The starting design is an antibody Fv, with a heavy chain (HC) and a light chain (LC), set against a GIY-YIG domain-containing protein from the Bacteroidota/Chlorobiota group.

Target sequence: MPKLTSYSVYMLSNVHRSVFYVGVTSDLMRRIWQHKSGEGGKFTSSYKCHLLLYYEAYAHISRAIEREKNLKNWHREWKINLIKQENPEMKDLAADWYN

Starting design: VH: QVQLVQSGAEVKKPGSSVKVSCKASGGSSSALLWGWVRQAPGQGLEWVGSVLEFLGIINYARKFQGRVTITADKSSNIAYMELTSLRFEDTAVYYCARTEHSDGDVISPLRYFYFDVWGQGTTVTVSS VL: QSALTQPPSASGSPGQSVTISCTGTYNDPGSRFYVSWYQQHAGKVPKLMIFEVNKRPSGVPDRFSGSKSGNTASLTVSGLQAEDEADYYCSSRKGYSLKLVFGGGTKLTVL

The two are predicted to dock like this:
């Protein structure tokens, strides 16, 4: 299927919402599948960060990388506040992407 | 300024299939959402399905699942909706519609589900 | 059955204000309930009037405004004019899914 070229900055958590991960990707749907399958990398596999709580997309990779760096440095409370602006129940936004 | 031009009216028998096309011309070639909405005579608007181009995902309304196929060809800028096993109640005007991508950077997971450009509609009549 | 409930009709006199409601069954305690509104004159294609709750596309008069409270969105048409007589539909995402839903529509009559 056709796909708009974009670069996503995203946040994952474990089922308890106690551990957060920030990443950037050119293919959000594929990357989240990798994380959910345990093939996303050492950190998310070890801490079981498989729930997608937040994402943003950019047309330009440099802006996405800059945002990812900024969000990685944010305090946990700031990340939670950002997530809750659009996802107040902190639900897995990708829960039905792969049916 | 984008224009959506749809294929012409179709008269079909029950049990057959219809494939409606929608060509986008002018304006940006990028869309966030390219969808199909139908309206039976005297009835309201009903979402059939959409391609979410940001993710490359196609979604269908539950009642059409298994009978509808939506595709889009970015190189020709044409979208298609095919509806199979037609029934009398599928008689409707079928609109294609799009959410045009601006040069904005941030795409909220909950914000862009609206249609700002609409095609002229394609009347599909299912009769014996 | 629609997941968005609208009154089937509404009416007002020229110059007055009319508000059309759109209530979701998906409880949304905040910003996730993003609603758009469409106007459809008889025999015409729908036209986007409001998106993201309260934003107007270019060319839509500012007498059309949108708001929300909880899981209820409202379209307000102030300074009602004869050409505002049309069907109005709300639309949103269905919960946190990638699916859309339309309300059943409201026929606005200008008296």
């Amino acid at each position: 299927m056709p796909k708009l070229t974009s670069y996503s900055v995203y946040m994952l958590s474990n089922v308890h919402r106690s551990v957060f991960y920030v990443g950037v990707t050119s293919d959000l749907m594929r990357r989240i599948w990798q994380h959910k399958s345990g093939e996303g990398g050492k950190f998310t596999s070890s801490y079981k960060c498989h729930l997608l709580l937040y994402y943003e997309a950019y047309a330009h990779i440099s802006r996405a990388i800059e945002r990812e760096k900024n969000l990685k440095n944010w305090h946990r409370e700031w990340k939670i506040n950002l997530i809750k602006q659009e996802n107040p129940e902190m639900k897995d936004l990708a829960a039905d992407w792969y049916n | 300024q984008v224009q959506l031009v749809q294929s012409g009216a179709e008269v079909k028998k029950p049990g057959s299939s219809v494939k409606v096309s929608c060509k986008a011309s002018g304006g940006s070639s990028s869309a966030l959402l390219w969808g199909w909405v139908r309206q039976a005579p005297g009835q309201g608007l009903e979402w059939v399905g959409s391609v979410l181009e940001f993710l490359g995902i196609i979604n269908y309304a539950r009642k059409f699942q298994g009978r509808v196929t939506i595709t889009a060809d970015k190189s020709s800028n044409i979208a298609y909706m095919e509806l199979t096993s037609l029934r009398f109640e599928d008689t409707a005007v079928y609109y294609c519609a799009r959410t045009e991508h601006s040069d904005g950077d941030v795409i909220s997971p909950l914000r862009y589900f609206y249609f700002d450009v609409w095609g002229q509609g394609t009347t599909v009549t299912v009769s014996s | 059955q629609s997941a968005l409930t609208q009154p089937p009709s509404a009416s007002g006199s020229p110059g007055q204000s009319v508000t059309i409601s759109c209530t979701g069954t998906y409880n949304d305690p905040g910003s996730r309930f993003y609603v758009s509104w469409y106007q459809q004159h008889a025999g015409k294609v729908p036209k986007l009037m409001i998106f993201e709750v309260n934003k107007r596309p270019s060319g839509v008069p500012d007498r059309f405004s949108g708001s929300k409270s909880g899981n209820t969105a409202s379209l307000t048409v102030s300074g009602l004019q004869a050409e505002d007589e049309a069907d109005y539909y709300c639309s949103s995402r269905k919960g946190y899914s990638l699916k859309l839903v339309f309300g059943g529509g409201t026929k606005l009559t200008v008296l």

Numbering is sequential along each chain. Binder residues are marked HC or LC, and all others belong to the target. Every structure here is computed, and every effect comes from a model's assessment of the interface rather than from measurement.

CDR-H2 rests on a hydrophobic patch of the target made of Leu28, Met29, Tyr55, Ala57 and Trp97. CDR-H3 lies along the target strand from Tyr55 to Tyr58 and forms salt bridges with Arg63 and Glu86. The light chain meets the stretch from Glu86 to Lys91. Each design is compared with the parent sequence, meaning the best one so far.

## Design 1: HC position 53

Q: Would swapping the parent sequence for the HC Glu53Trp variant improve our hit against the target?

A: No, it is a predicted setback. In CDR-H2, the glutamate only grazes target Pro2 and Leu4, while tryptophan packs against Leu4. That looks like a reasonable hydrophobic match, so the contacts do not explain the decline. The parent sequence stays.

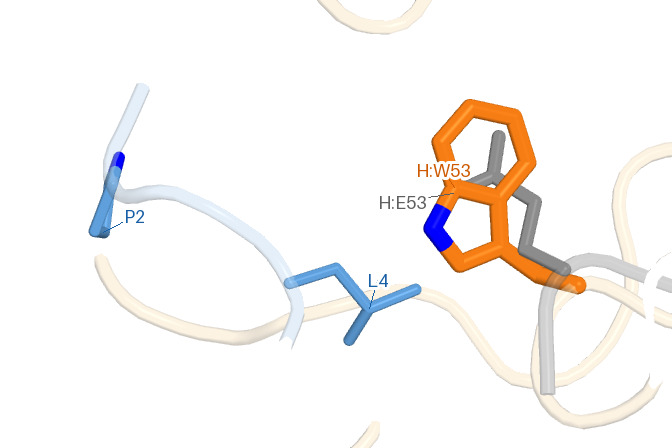
HC Glu53Trp near target Pro2 and Leu4, with the old side chain in gray, the new one in orange and target residues in blue. Throughout, dashed lines are the polar contacts of just the one model drawn; the text goes by what most predictions agree on, which may be fewer bonds.

## Design 2: LC position 31

Q: Is the interaction with the target likely to be reinforced by LC Ser31Asp?

A: No, it is likely undermined. This CDR-L1 serine brushes target Gln85, whereas aspartate finds no lasting contact. Added negative charge may be unwelcome in a loop facing target Glu86 and Glu89. The mutation is dropped.

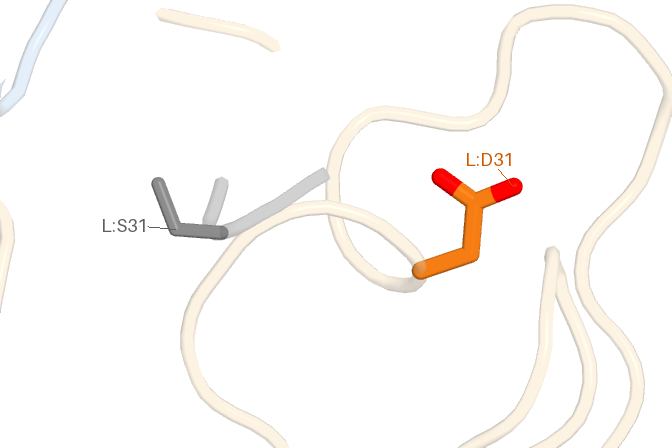
LC Ser31Asp, with the old binder laid onto the new pose and no target residue close enough to be drawn.

## Design 3: HC position 108

Q: What does HC Ser108Tyr do to the binder's affinity for the target?

A: Nothing meaningful; predicted affinity holds steady. The CDR-H3 serine hardly reaches target Glu86, and the longer tyrosine leans on Glu56. HC Ile107 gains a backbone hydrogen bond with Ala57 and LC Pro29 meets Glu89, but HC Asp105 loses its packing with Tyr58. These shifts may cancel, and the parent sequence stays.

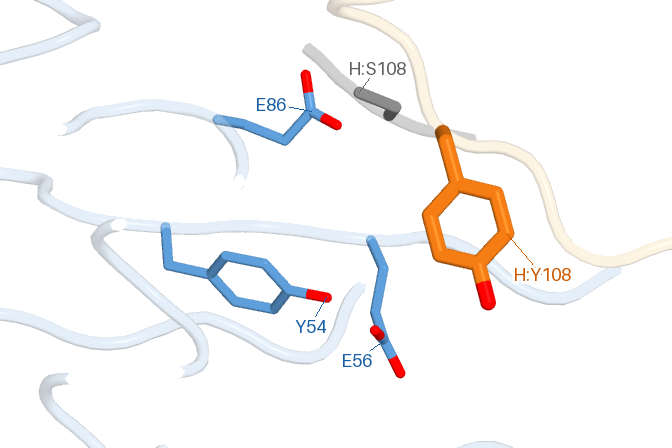
HC Ser108Tyr with target Tyr54, Glu56 and Glu86.

## Design 4: HC positions 56 and 105

Q: Is the HC Gly56Gln + HC Asp105Val variant predicted to strengthen or weaken binding?

A: It is predicted to weaken it greatly, and no reliable bound arrangement emerges. In the parent sequence, HC Asp105 of CDR-H3 packs with target Tyr58 and forms a salt bridge with Arg63, which valine cannot do. HC Gly56 has no stable contact, but may allow a backbone shape that CDR-H2 needs. Either mutation could be responsible, and neither is kept.

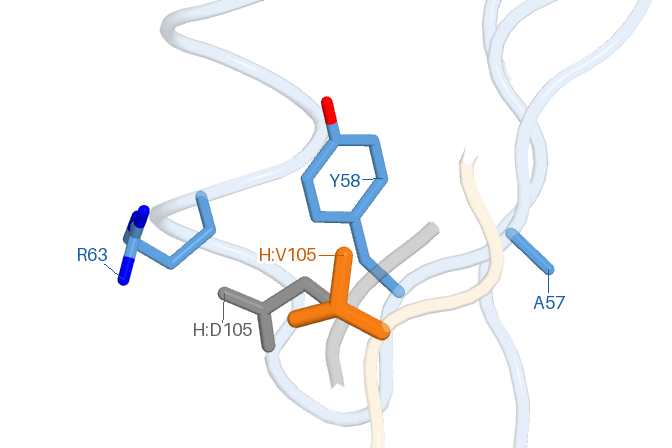
HC Asp105Val with target Ala57, Tyr58 and Arg63.

## Design 5: HC position 107

Q: Could HC Ile107Leu weaken the interaction with the target?

A: Unlikely; it should stay similar. The CDR-H3 isoleucine packs against target Ala57, while leucine meets neighbouring Tyr58, and LC Pro29 picks up Glu89. One hydrophobic contact seems to substitute for another of similar worth. The parent sequence stays.

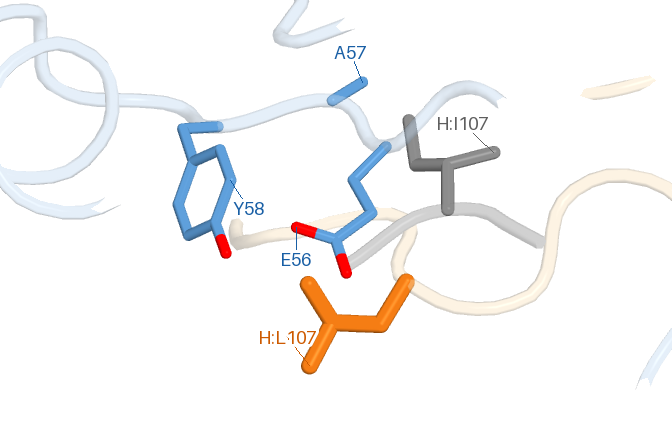
HC Ile107Leu with target Glu56, Ala57 and Tyr58.

## Design 6: LC position 97

Q: Suppose LC Ser97Leu were introduced. What would happen to binding?

A: It would probably weaken sharply. The CDR-L3 serine just skims target Asp96, yet with leucine the model cannot settle on a complex. So slight a contact explains little, though a bulky nonpolar group may fit poorly beside that carboxylate. The serine is retained.

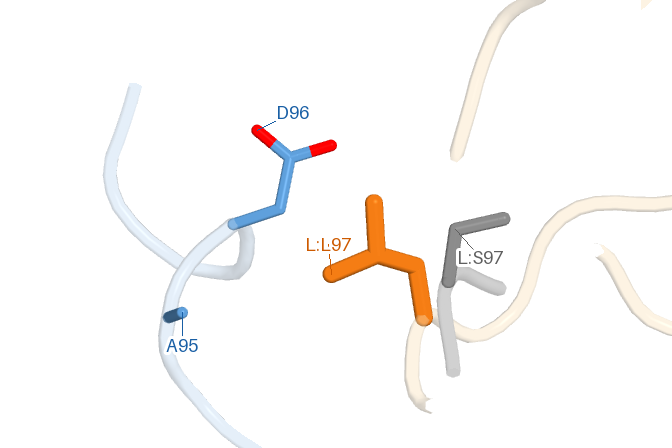
LC Ser97Leu with target Ala95 and Asp96.

## Design 7: HC position 111

Q: Would replacing the parent sequence with the HC Arg111Leu variant give a better hit?

A: No, the prediction is a setback. This CDR-H3 arginine forms a salt bridge with target Glu86, and the leucine variant cannot be placed with confidence. Losing the positive partner of that acid is a plausible cause. The arginine remains.

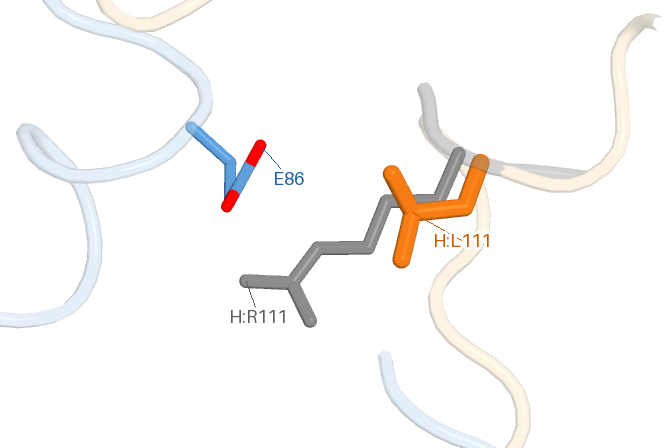
HC Arg111Leu with target Glu86.

## Design 8: HC position 54

Q: Is HC Phe54Ser likely to reinforce the interaction?

A: No, it is likely to undermine it severely. The CDR-H2 phenylalanine sits against target Tyr55 and Ala57; with serine, the binding geometry becomes uncertain. A small polar group presumably leaves this hydrophobic surface uncovered. The mutation is discarded.

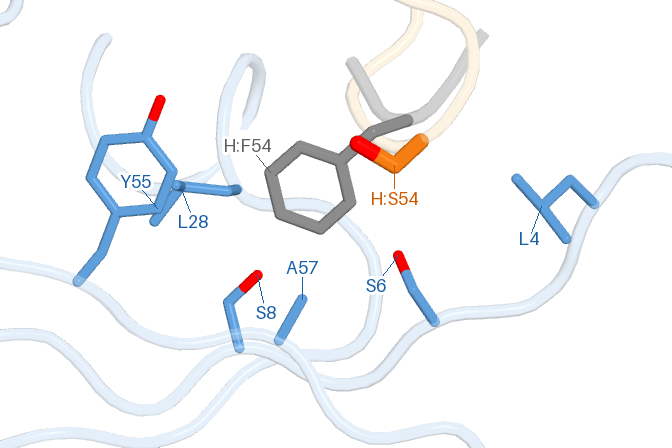
HC Phe54Ser with target Leu4, Ser6, Ser8, Leu28, Tyr55 and Ala57.

## Design 9: LC positions 29 and 31

Q: What does LC Pro29Arg + LC Ser31Leu do to affinity?

A: It lowers predicted affinity. In CDR-L1, the proline packs with target Pro88, whereas arginine only brushes Glu89. The leucine trades serine's faint touch on Gln85 for packing with Asn87 and Leu93, while LC Tyr96 loses Asn87. The new contacts may not repay the lost ones, but the two mutations cannot be judged separately. Both are dropped.

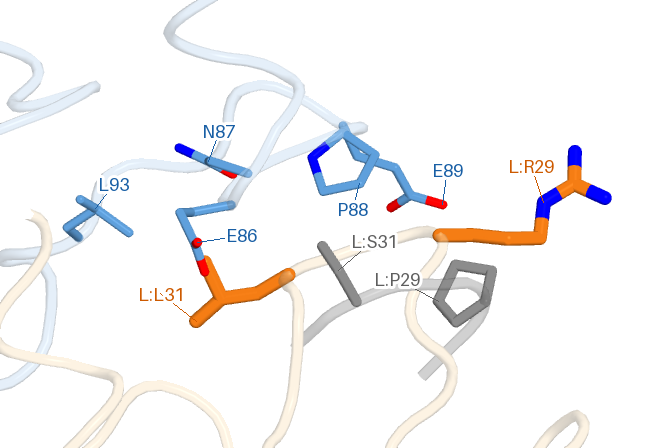
LC Pro29Arg + LC Ser31Leu with target Glu86, Asn87, Pro88, Glu89 and Leu93, the old binder laid onto the new pose.

## Design 10: LC position 96

Q: Is the LC Tyr96Phe variant predicted to strengthen or weaken binding?

A: It is predicted to weaken it a great deal. The CDR-L3 tyrosine packs against target Asn87 and Lys91, and phenylalanine yields no trustworthy complex. Only a hydroxyl is removed. It may suit these polar surroundings, but it makes no identified hydrogen bond to the target, so the size of the effect is unexplained. The tyrosine stays.

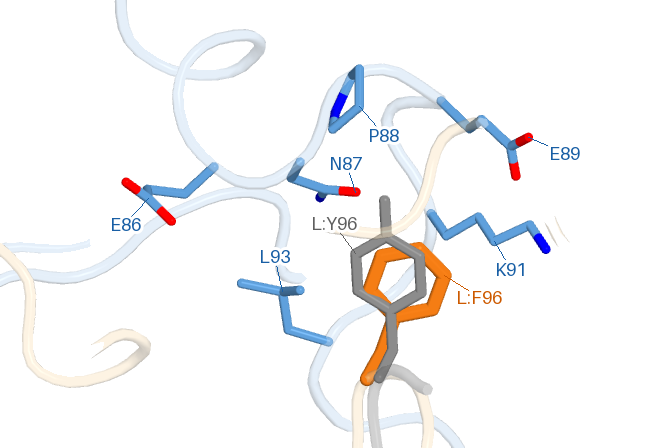
LC Tyr96Phe with target Glu86, Asn87, Pro88, Glu89, Lys91 and Leu93.

## Design 11: HC position 110

Q: Could HC Leu110Ser weaken the interaction?

A: Unlikely; it should strengthen it greatly. The CDR-H3 leucine merely packs against target Glu86. Serine keeps that contact and adds hydrogen bonds from both its side chain and its backbone, so a small donor appears to suit the carboxylate much better.

The surroundings shift too. HC Asp103 meets Ala59, HC Pro109 meets Tyr54, and HC Ile107 forms a backbone hydrogen bond with Ala57. HC Asp105 gives up Tyr58 and its Arg63 salt bridge, and LC Tyr34 loses its hydrogen bond to Glu86, which suggests those contacts are dispensable here. This design becomes the parent sequence.

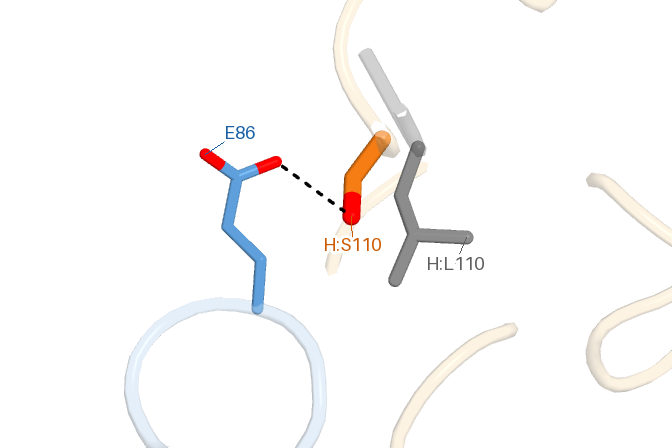
HC Leu110Ser with target Glu86.

## Design 12: HC position 109 and LC position 33

Q: Suppose HC Pro109Phe + LC Phe33Leu were introduced. How would binding respond?

A: It would probably weaken sharply. In CDR-H3, the new ring keeps proline's contacts with target Tyr54, Tyr55 and Leu93 and adds Glu86 and Asn87. In CDR-L1, leucine loses phenylalanine's hold on Pro88. Farther away, HC Glu53 loses a backbone hydrogen bond with Leu4, HC Ile58 leaves Met1, and HC Ala72 leaves Pro2. Either mutation might shift the binder off the target's N-terminus. Neither is kept.

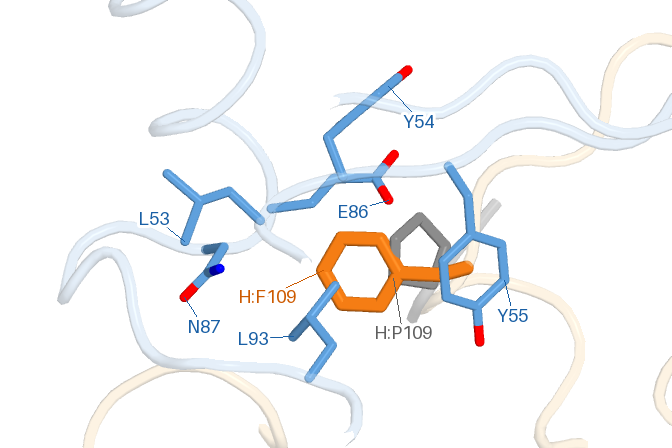
HC Pro109Phe with target Leu53, Tyr54, Tyr55, Glu86, Asn87 and Leu93.

## Design 13: HC positions 56 and 107

Q: Would swapping the parent sequence for HC Gly56Pro + HC Ile107Val improve our hit?

A: No, it is a large predicted setback. The CDR-H2 glycine lightly touches target Met1, Pro2 and Lys3, while proline grazes Met29 instead. In CDR-H3, valine packs on Glu56 but loses isoleucine's packing and backbone hydrogen bond with Ala57.

LC Tyr96 gains Pro88, but three other links go: HC Glu53 to Leu4, HC Ala72 to Pro2, and HC Tyr112 to Tyr55. A rigid proline may distort CDR-H2, though its effect is not isolated. The parent sequence stays.

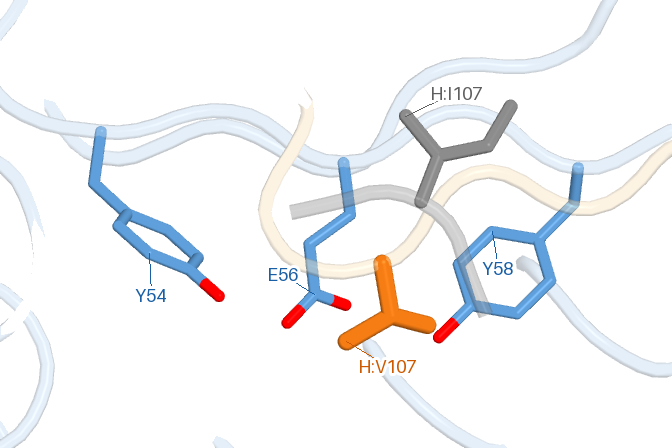
HC Ile107Val with target Tyr54, Glu56 and Tyr58, the old binder laid onto the new pose.

## Design 14: HC positions 54 and 106

Q: Is the interaction likely to be reinforced by HC Phe54Met + HC Val106Leu?

A: No, it is likely to be badly undermined, with no dependable placement on the target. In the parent sequence, HC Phe54 of CDR-H2 covers target Leu28, Tyr55 and Ala57, and HC Val106 of CDR-H3 rests on Glu56 and Tyr58. Both replacements are hydrophobic, so shape probably matters. A need for the ring would agree with design 8, but the leucine could also contribute. Both are dropped.

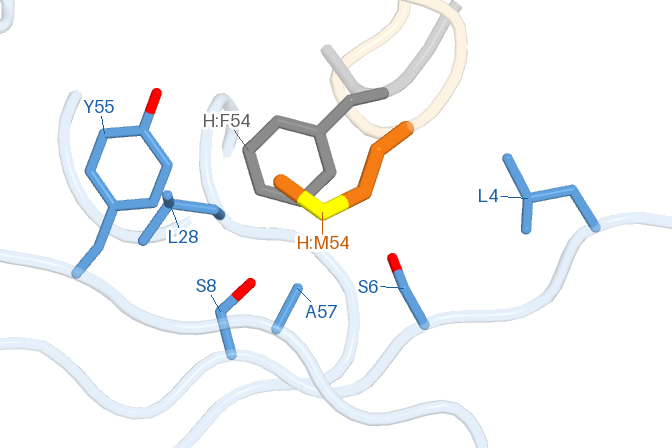
HC Phe54Met with target Leu4, Ser6, Ser8, Leu28, Tyr55 and Ala57.

## Design 15: HC position 57

Q: What does HC Ile57Arg do to affinity for the target?

A: It lowers predicted affinity steeply. Like the CDR-H2 isoleucine, arginine packs against target Met29 and Trp97, and it adds hydrogen bonds to the backbone of Asp96 and Trp97. However, HC Asp103 loses Ala59 and LC Tyr96 loses Glu89. Placing a charge on this hydrophobic patch may cost more than the new bonds return. The isoleucine remains.

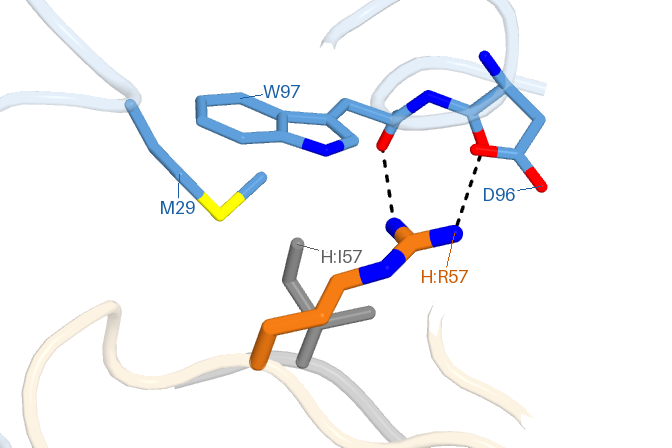
HC Ile57Arg with target Met29, Asp96 and Trp97.

## Design 16: HC position 101

Q: Is the HC His101Phe variant predicted to strengthen or weaken binding?

A: It is predicted to strengthen it. The CDR-H3 histidine packs on target Leu4, and phenylalanine reaches both Leu4 and Ala59. A nonpolar ring plausibly suits these two aliphatic side chains better. HC Ser110 also gains a hydrogen bond to the Glu86 backbone. This design, carrying HC His101Phe + HC Leu110Ser, is the new parent sequence.

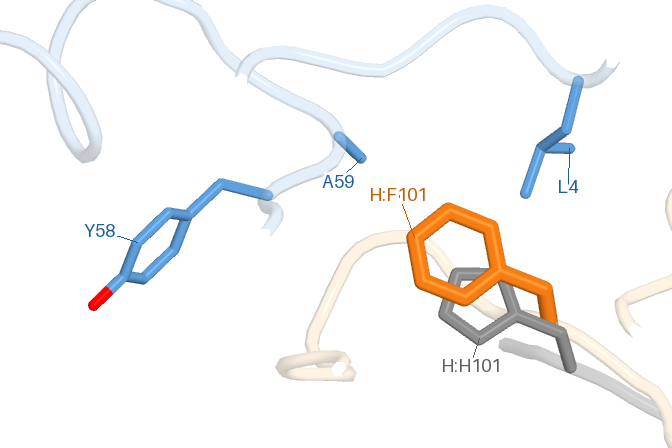
HC His101Phe with target Leu4, Tyr58 and Ala59.

## Design 17: HC positions 53 and 108

Q: Could HC Glu53Trp + HC Ser108Tyr weaken the interaction?

A: Unlikely; it should strengthen it. In CDR-H2, tryptophan preserves glutamate's packing with target Pro2 and its backbone hydrogen bond with Leu4. In CDR-H3, tyrosine exchanges serine's hydrogen bond to Glu86 for packing on Glu56. LC Tyr34 regains its hydrogen bond to Glu86, and LC Arg32 bonds to the Gln85 backbone while losing its Glu89 salt bridge. HC Ser110 no longer packs on Glu86 but keeps hydrogen bonding to it.

Alone in the starting design, the tryptophan was unfavorable and the tyrosine neutral. The gain could come from their pairing or from the changed parent sequence, so neither gets individual credit. Both are carried forward.

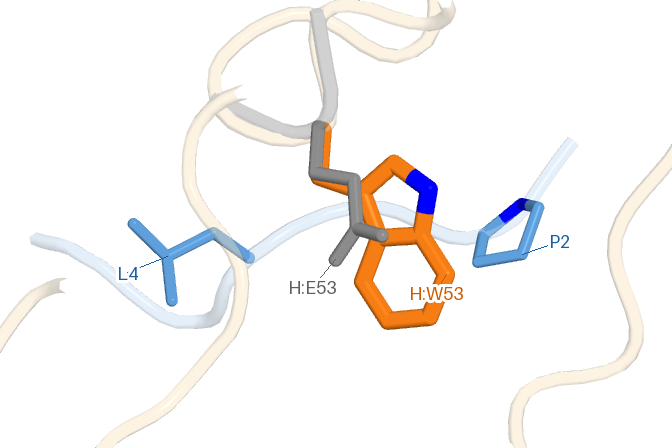
HC Glu53Trp with target Pro2 and Leu4.

## The final design and what the target wants

The best design overall carries HC Glu53Trp + HC His101Phe + HC Ser108Tyr + HC Leu110Ser. It is predicted to bind far better than the start, with a confidently modelled interface.

Final design: VH: QVQLVQSGAEVKKPGSSVKVSCKASGGSSSALLWGWVRQAPGQGLEWVGSVLWFLGIINYARKFQGRVTITADKSSNIAYMELTSLRFEDTAVYYCARTEFSDGDVIYPSRYFYFDVWGQGTTVTVSS VL: QSALTQPPSASGSPGQSVTISCTGTYNDPGSRFYVSWYQQHAGKVPKLMIFEVNKRPSGVPDRFSGSKSGNTASLTVSGLQAEDEADYYCSSRKGYSLKLVFGGGTKLTVL

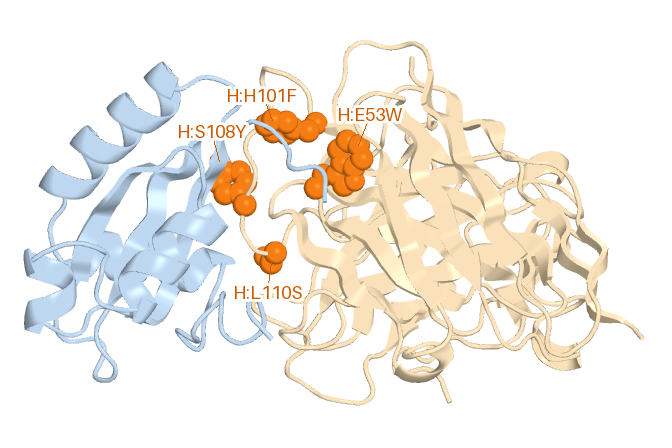
The whole final complex, with the target in pale blue, the binder in pale orange and the side chains that differ from the start as orange spheres.

The predictions favor polar partners for target Glu86: a small hydrogen-bond donor at HC 110 and a positive arginine at HC 111. Elsewhere they favor well-fitted nonpolar groups, with phenylalanine at HC 54 over Leu28, Tyr55 and Ala57, isoleucine at HC 57 against Met29 and Trp97, and phenylalanine at HC 101 between Leu4 and Ala59.

Along the target strand, HC 107 accepts isoleucine or leucine in the starting design. Tryptophan at HC 53 and tyrosine at HC 108 help as a pair once HC Phe101 and HC Ser110 are present. On the light chain, the predictions favor keeping LC Tyr96 and small, polar LC Ser97.

They disfavor a charge at HC 57, an acid at LC 31 and loss of the ring at HC 54. Replacing HC Gly56, HC Pro109 or LC Pro29 also looks risky, although each is changed only alongside another mutation. Extra contacts at one position are not enough, since several designs gain them, lose others elsewhere and are predicted to bind more weakly.